Student: Which surface of the target does this nanobody cover?

Tutor: The target is a PTS EIIB type-3 domain-containing protein from Bacillota. The nanobody covers a glycine-rich loop, the helix that follows it, and a neighbouring loop and helical patch. All structures and binding outcomes here come from computation, not experiment.

Student: The target sequence is: MNIYLFCSGGFSTSLLAQNMKNEFNKQGYDDIEVEAYDYGSLDDVVEDADLILLAPQIAWVKNDVNEEYPEKKVMVMEMTDFGSMNGERMVNKIKESLGI

The starting nanobody, numbered sequentially rather than by an antibody scheme, is: QVQLQESGGGLVQAGGSLRLSCAASGTIGIINLAGWYRQAPGKEREFVAAIKIDGIIWYADSVKGRFTISRDNAKNTVYLQMNSLKPEDTAVYYCAVEVWDLEEENFYDYWGQGTQVTVSS

The predicted pose of the binder on its target:
Amino acid sequence: MNIYLFCSGGFSTSLLAQNMKNEFNKQGYDDIEVEAYDYGSLDDVVEDADLILLAPQIAWVKNDVNEEYPEKKVMVMEMTDFGSMNGERMVNKIKESLGI
Amino acid sequence: QVQLQESGGGLVQAGGSLRLSCAASGTIGIINLAGWYRQAPGKEREFVAAIKIDGIIWYADSVKGRFTISRDNAKNTVYLQMNSLKPEDTAVYYCAVEVWDLEEENFYDYWGQGTQVTVSS
Repeated sequence: MNIYLFCSGGFSTSLLAQNMKNEFNKQGYDDIEVEAYDYGSLDDVVEDADLILLAPQIAWVKNDVNEEYPEKKVMVMEMTDFGSMNGERMVNKIKESLGI
Repeated sequence: QVQLQESGGGLVQAGGSLRLSCAASGTIGIINLAGWYRQAPGKEREFVAAIKIDGIIWYADSVKGRFTISRDNAKNTVYLQMNSLKPEDTAVYYCAVEVWDLEEENFYDYWGQGTQVTVSS
């Protein structure tokens, strides 16, 4: 399963993605990849994505992404989860959303 | 709107020390998260260390116990003290910050231009 995080700058999403991958591994999900990309790369990598996570600073693109890739699940990260870099809270929200 | 200037890079022998500085200027807002990434030739950019405004700190396993990150909020500056340097620490080191923009009420990331660190054997 591929979870791709997108932002405009790459710094904070890269750290959050690492924290989330570590948390998935702690919880016994060894087959989940969490990767961070610049939003400009979305079209290049989206085919392999099972879940698209958008950083709050690009939340405005959600409708465009949904229209272009209607088969993909898209979530916008909450401001508090993004600002805290809390991998556990993000992982638990994803698990609830995906039913895993 | 935010500019980052790294300094303190250079050539050092293995086992030596360097201190990197990263000064933020411009319309800064609030620096919530600050950190360092590095990139060696032919490799992907690698996380080194980060420090949040509330004092929470992260280190890559490869640098734990050797590197110390700190910040001076009054000066909008982040530091990386690098001790016991190894040849594999040779890379361009990039400063980055996550800024809470007061006007837009959102977070934005900014990157520095990078500073070269070379550790000779």

Each candidate mutates the best binder so far, the reference. If we make p.Tyr108Leu in CDR3, do we lose affinity?

Tutor: No, predicted affinity is kept, and the reference stays. Tyr108 rests against target Gln57, which leucine only grazes, and binder Asp109 loses its packing with target Ser12. The aromatic ring seems dispensable.

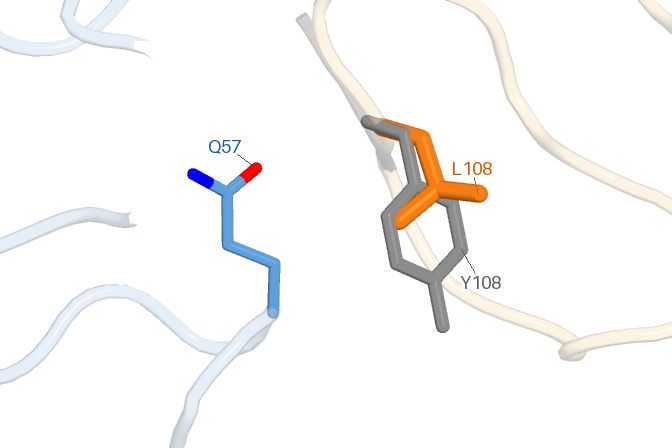
The p.Tyr108Leu site beside target Gln57, with the old side chain gray, the new one orange and target residues blue. Here and below, any dashes link polar atoms that lie close in one sampled model; the text goes by what most predictions agree on, which may be fewer bonds.

Student: Claim: a candidate with p.Leu33Val in CDR1 and p.Lys52His in CDR2 binds about as well as the reference. True or false?

Tutor: False; it is predicted to bind better and becomes the reference. Leu33 touches target Phe11, Ser12, Leu15 and Met85, while the smaller valine keeps only Phe11. His52 retains lysine's contact with target Ser84 and adds a hydrogen bond to the Gly83 backbone. Binder Phe47 also reaches target Gln18. The new bond may help, but this candidate cannot separate the two mutations.

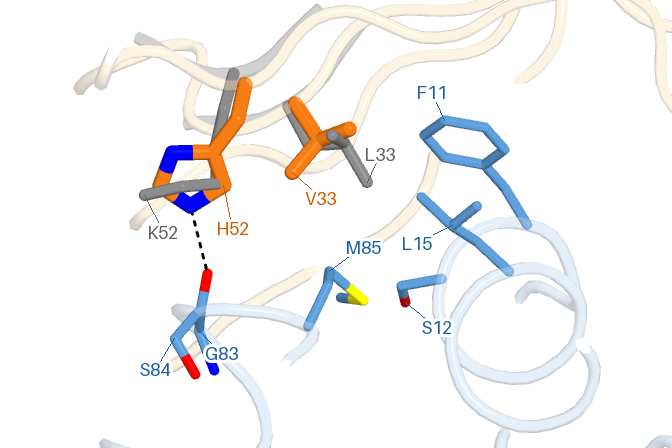
Mutations p.Leu33Val and p.Lys52His with target Phe11, Ser12, Leu15, Gly83, Ser84 and Met85.

Student: Classify p.Asn32Asp with p.Val33Met, both in CDR1: enhancing, neutral or detrimental?

Tutor: Strongly detrimental in the prediction, with no reliable binding pose. In the reference, Asn32 hydrogen-bonds to the target's Gly83 backbone and Val33 meets its Phe11. Aspartate cannot donate a hydrogen bond as asparagine can, and methionine needs more room; either could be responsible.

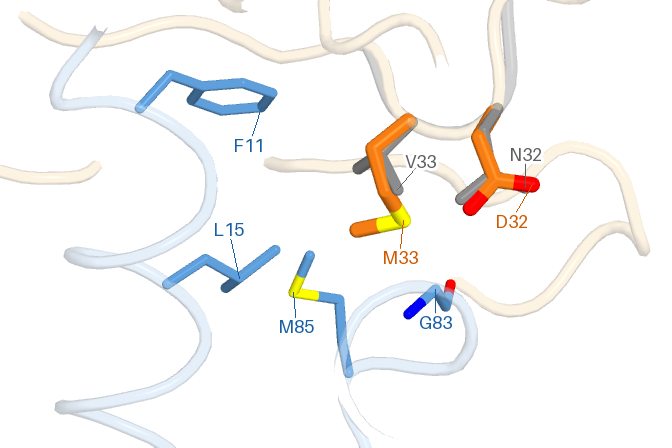
Mutations p.Asn32Asp and p.Val33Met overlaid on the earlier pose, with target Phe11, Leu15, Gly83 and Met85.

Student: Does p.Ala96Tyr, at the base of CDR3, cost affinity?

Tutor: Yes, predicted affinity falls sharply, and the binder cannot be placed with confidence. Alanine's methyl group sits against target Phe11, probably leaving no space for a second ring.

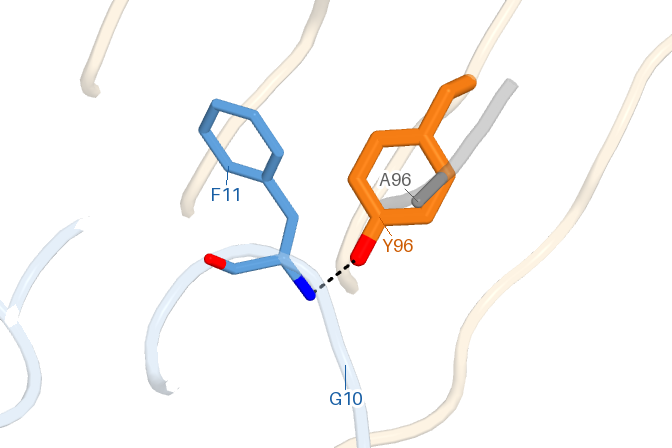
The p.Ala96Tyr site with target Gly10 and Phe11.

Student: Claim: p.Ala34Arg in CDR1 with p.Val97Phe in CDR3 leaves binding about equal. True or false?

Tutor: False; modelled binding is worse. Both positions only skim target Phe11, before and after. Binder Val33 gains target Met85, while binder Asp109 loses packing with target Ser12, so the added bulk may act indirectly.

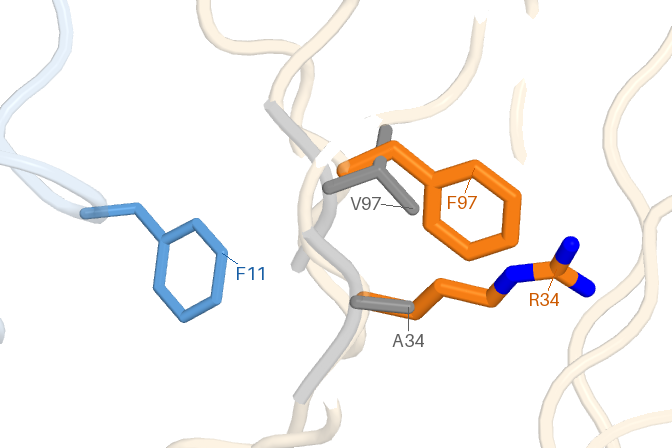
Mutations p.Ala34Arg and p.Val97Phe with target Phe11.

Student: How would you classify p.Ala34Met alone?

Tutor: Detrimental, by prediction. Methionine, like alanine, hardly meets target Phe11, but binder Asp109 loses a hydrogen bond to the target's Gly10 backbone. Again, a larger residue here may shift its neighbours without adding useful contact.

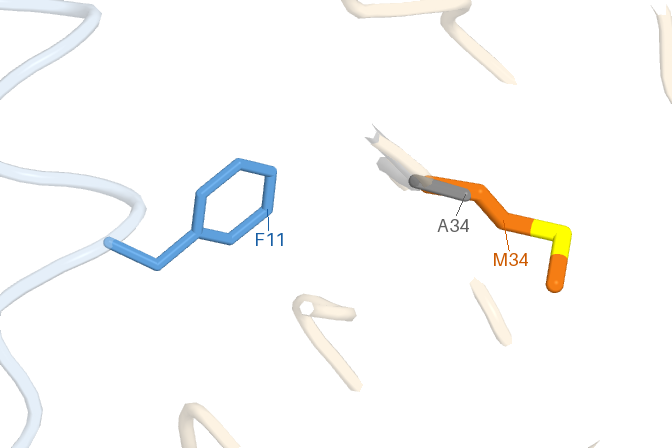
The p.Ala34Met site with target Phe11.

Student: If we combine p.Gly35Pro in CDR1 with p.Ala96Val, do we lose affinity?

Tutor: Yes, computed affinity drops steeply, and no dependable pose emerges. Gly35 lies at the edge of target Phe11, and Ala96 presses on it. Proline could distort the backbone, or valine could crowd the ring.

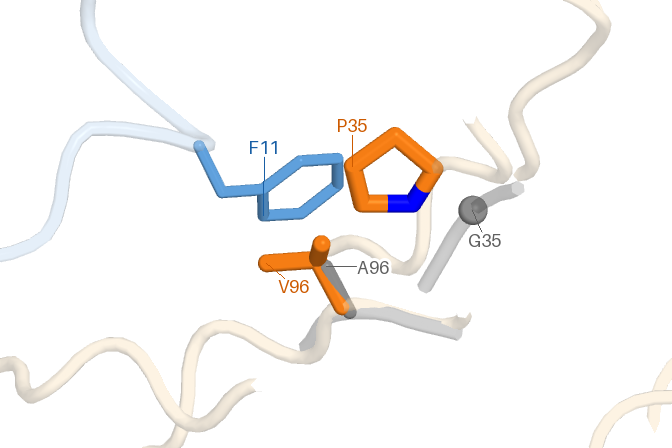
Mutations p.Gly35Pro and p.Ala96Val overlaid on the earlier pose, with target Phe11.

Student: True or false: p.Trp58Tyr in CDR2 with p.Phe107Leu in CDR3 roughly matches the reference?

Tutor: False; it is predicted to bind far worse, with its placement uncertain. Trp58 covers target Leu15, Asn19 and Met85, and Phe107 covers target Met79, Phe82 and Gly83. Shrinking both plausibly sacrifices hydrophobic packing, though their separate shares are unknown.

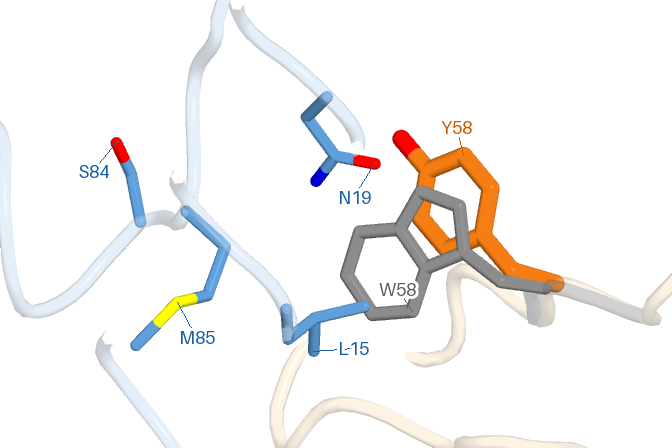
Mutation p.Trp58Tyr overlaid on the earlier pose, with target Leu15, Asn19, Ser84 and Met85.

Student: Is p.Glu98Gln in CDR3 enhancing, neutral or detrimental?

Tutor: Strongly enhancing in the model, and this becomes the reference. Glutamine keeps the contact with target Phe11 and the hydrogen bond to Ser12, loses the Ser12 packing, and adds a bond to the Phe82 backbone. Its amide can donate to a backbone carbonyl, which glutamate cannot, and may avoid the cost of burying a charge. Binder Val33 and Tyr37 also gain contacts with target Met85 and Ser14 respectively, and the binder's Phe107 backbone bonds to target Gln57.

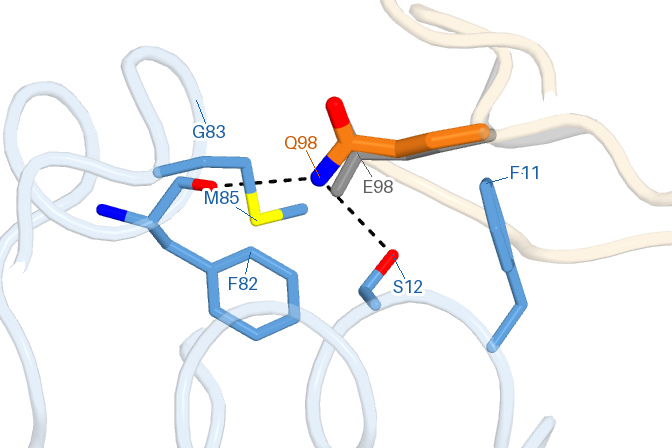
The p.Glu98Gln site with target Phe11, Ser12, Phe82, Gly83 and Met85.

Student: Do we lose affinity with p.Asp109Tyr in CDR3?

Tutor: Yes, a large loss is predicted, with no trustworthy pose. Asp109 nestles against target Gly9, Phe11 and Ser12, hydrogen-bonding to the backbone of Gly10, Phe11 and Ser12 and to the Ser12 side chain. Backbone NH groups at the start of a helix suit a small anion, and tyrosine probably cannot fit among them.

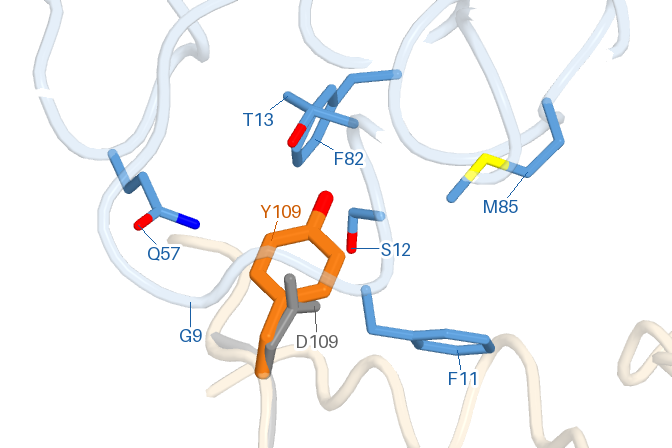
Mutation p.Asp109Tyr overlaid on the earlier pose, with target residues including Gly9, Phe11 and Ser12.

Student: Claim: the p.Asp109Asn candidate and the reference bind about equally. True or false?

Tutor: False; predicted binding is far worse. Asparagine still touches target Gly9 and Phe11 and bonds to Ser12, but the backbone bonds vanish. The contacts recently gained by binder Val33, Gln98 and Phe107 go too. Since the size is nearly unchanged, the carboxylate itself appears to matter.

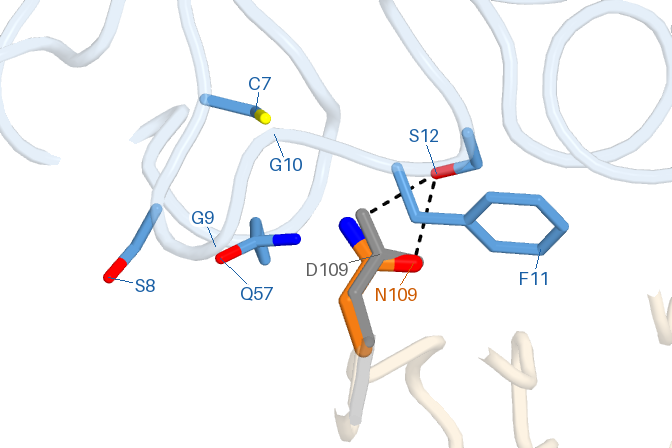
The p.Asp109Asn site with target Cys7 through Ser12 and Gln57.

Student: And which class does p.Asp109Val fall into?

Tutor: Severely detrimental, as computed, with no convincing pose. Valine's side chain is compact but cannot accept hydrogen bonds, which fits the same explanation.

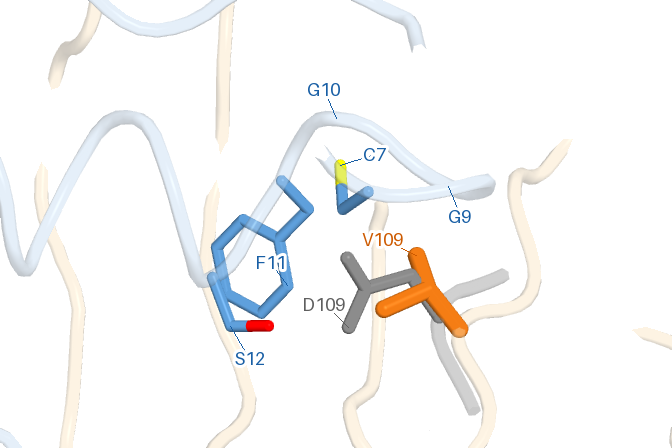
The p.Asp109Val site with target Cys7, Gly9, Gly10, Phe11 and Ser12.

Student: If we make p.Gly35Trp together with p.Glu105Tyr in CDR3, does affinity fall?

Tutor: Yes, it is expected to fall greatly, and the pose is unresolved. Gly35 only brushes target Phe11, as Glu105 does target Met79. Tryptophan may collide with Phe11, but the tyrosine cannot be cleared of blame.

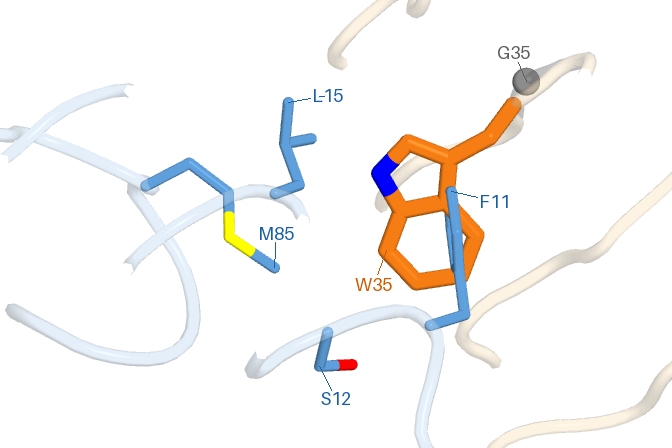
Mutation p.Gly35Trp overlaid on the earlier pose, with target Phe11, Ser12, Leu15 and Met85.

Student: Claim: p.Gly35Ala with p.Asn106Arg in CDR3 binds about like the reference. True or false?

Tutor: True, about equally in the prediction, so the reference stays. Ala35 now packs against target Phe11. Arg106 leans on target Gln57 but gives up asparagine's bond to the Pro56 backbone and its Met79 contact. Binder Tyr37 loses target Ser14, binder Gln98 loses its bond to target Phe82, and binder Asp109 shifts its packing from target Gly9 to Gly10. Gains and losses may cancel.

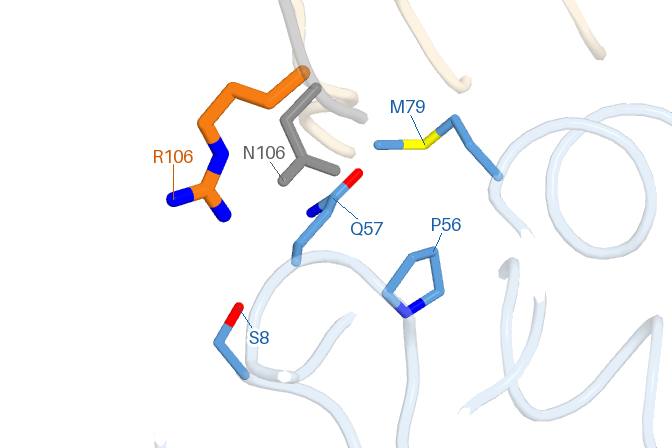
The p.Asn106Arg site with target Ser8, Pro56, Gln57 and Met79.

Student: Classify p.Asn106Gln: enhancing, neutral or detrimental?

Tutor: Enhancing, by prediction, and it becomes the reference. Glutamine preserves the bond to the target's Pro56 backbone and the Met79 contact while also reaching Gln57. The extra methylene seems to add packing without sacrificing the amide's bond.

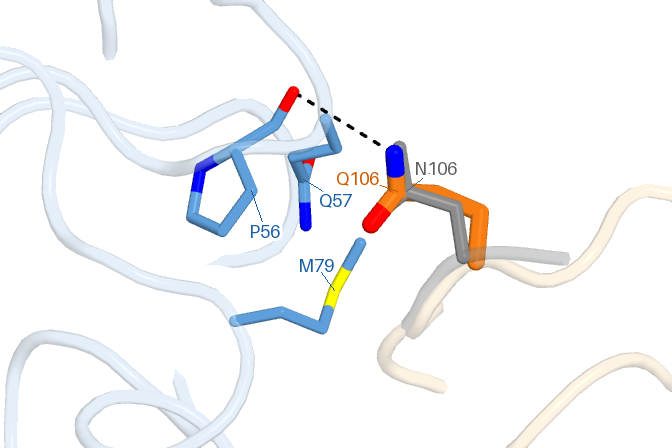
The p.Asn106Gln site with target Pro56, Gln57 and Met79.

Student: If we restore the original residue with p.Val33Leu, do we lose affinity?

Tutor: Yes, modelled affinity falls, so valine stays. Leucine keeps target Phe11 and Met85 and adds Leu15, but binder Ala50 loses its own contact with Leu15. Binder Gln98 gains packing with target Ser12 yet loses its bond to the Phe82 backbone. The larger side chain apparently disturbs its neighbours.

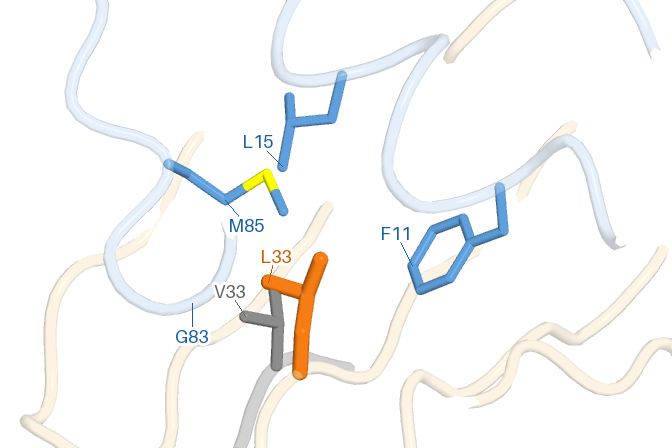
The p.Val33Leu site with target Phe11, Leu15, Gly83 and Met85.

Student: Which design is best overall?

Tutor: The one carrying p.Leu33Val, p.Lys52His, p.Glu98Gln and p.Asn106Gln. It has a confidently modelled interface and is predicted to bind far better than the start. Its sequence is: QVQLQESGGGLVQAGGSLRLSCAASGTIGIINVAGWYRQAPGKEREFVAAIHIDGIIWYADSVKGRFTISRDNAKNTVYLQMNSLKPEDTAVYYCAVQVWDLEEEQFYDYWGQGTQVTVSS

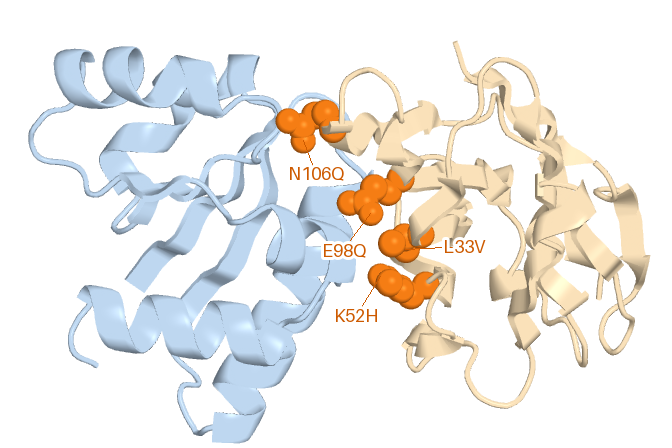
The final complex, with the target pale blue, the binder pale orange and the mutated side chains as orange spheres.

Student: So what does this target want from a binder?

Tutor: The predictions favor aspartate at binder position 109, bonding to the target backbone from Gly10 to Ser12. They favor glutamines at 98 and 106, reaching the backbone of target Phe82 and Pro56, and the best design has Asn32 and His52 bonding to that of target Gly83.

Target Phe11 appears best enclosed by the binder's small Val33 and Ala96, alongside framework Tyr37 and Trp111. The large aromatics Trp58 and Phe107 cover the hydrophobic patches around target Leu15 and Met79, whereas binder position 108 tolerates leucine.

Avoid replacing the binder's Asp109, returning a negative charge to 98, adding bulk at 33, 34 or 96, or shrinking 58 and 107 together. Proline and tryptophan at 35 are also suspect, though each appears only alongside another mutation.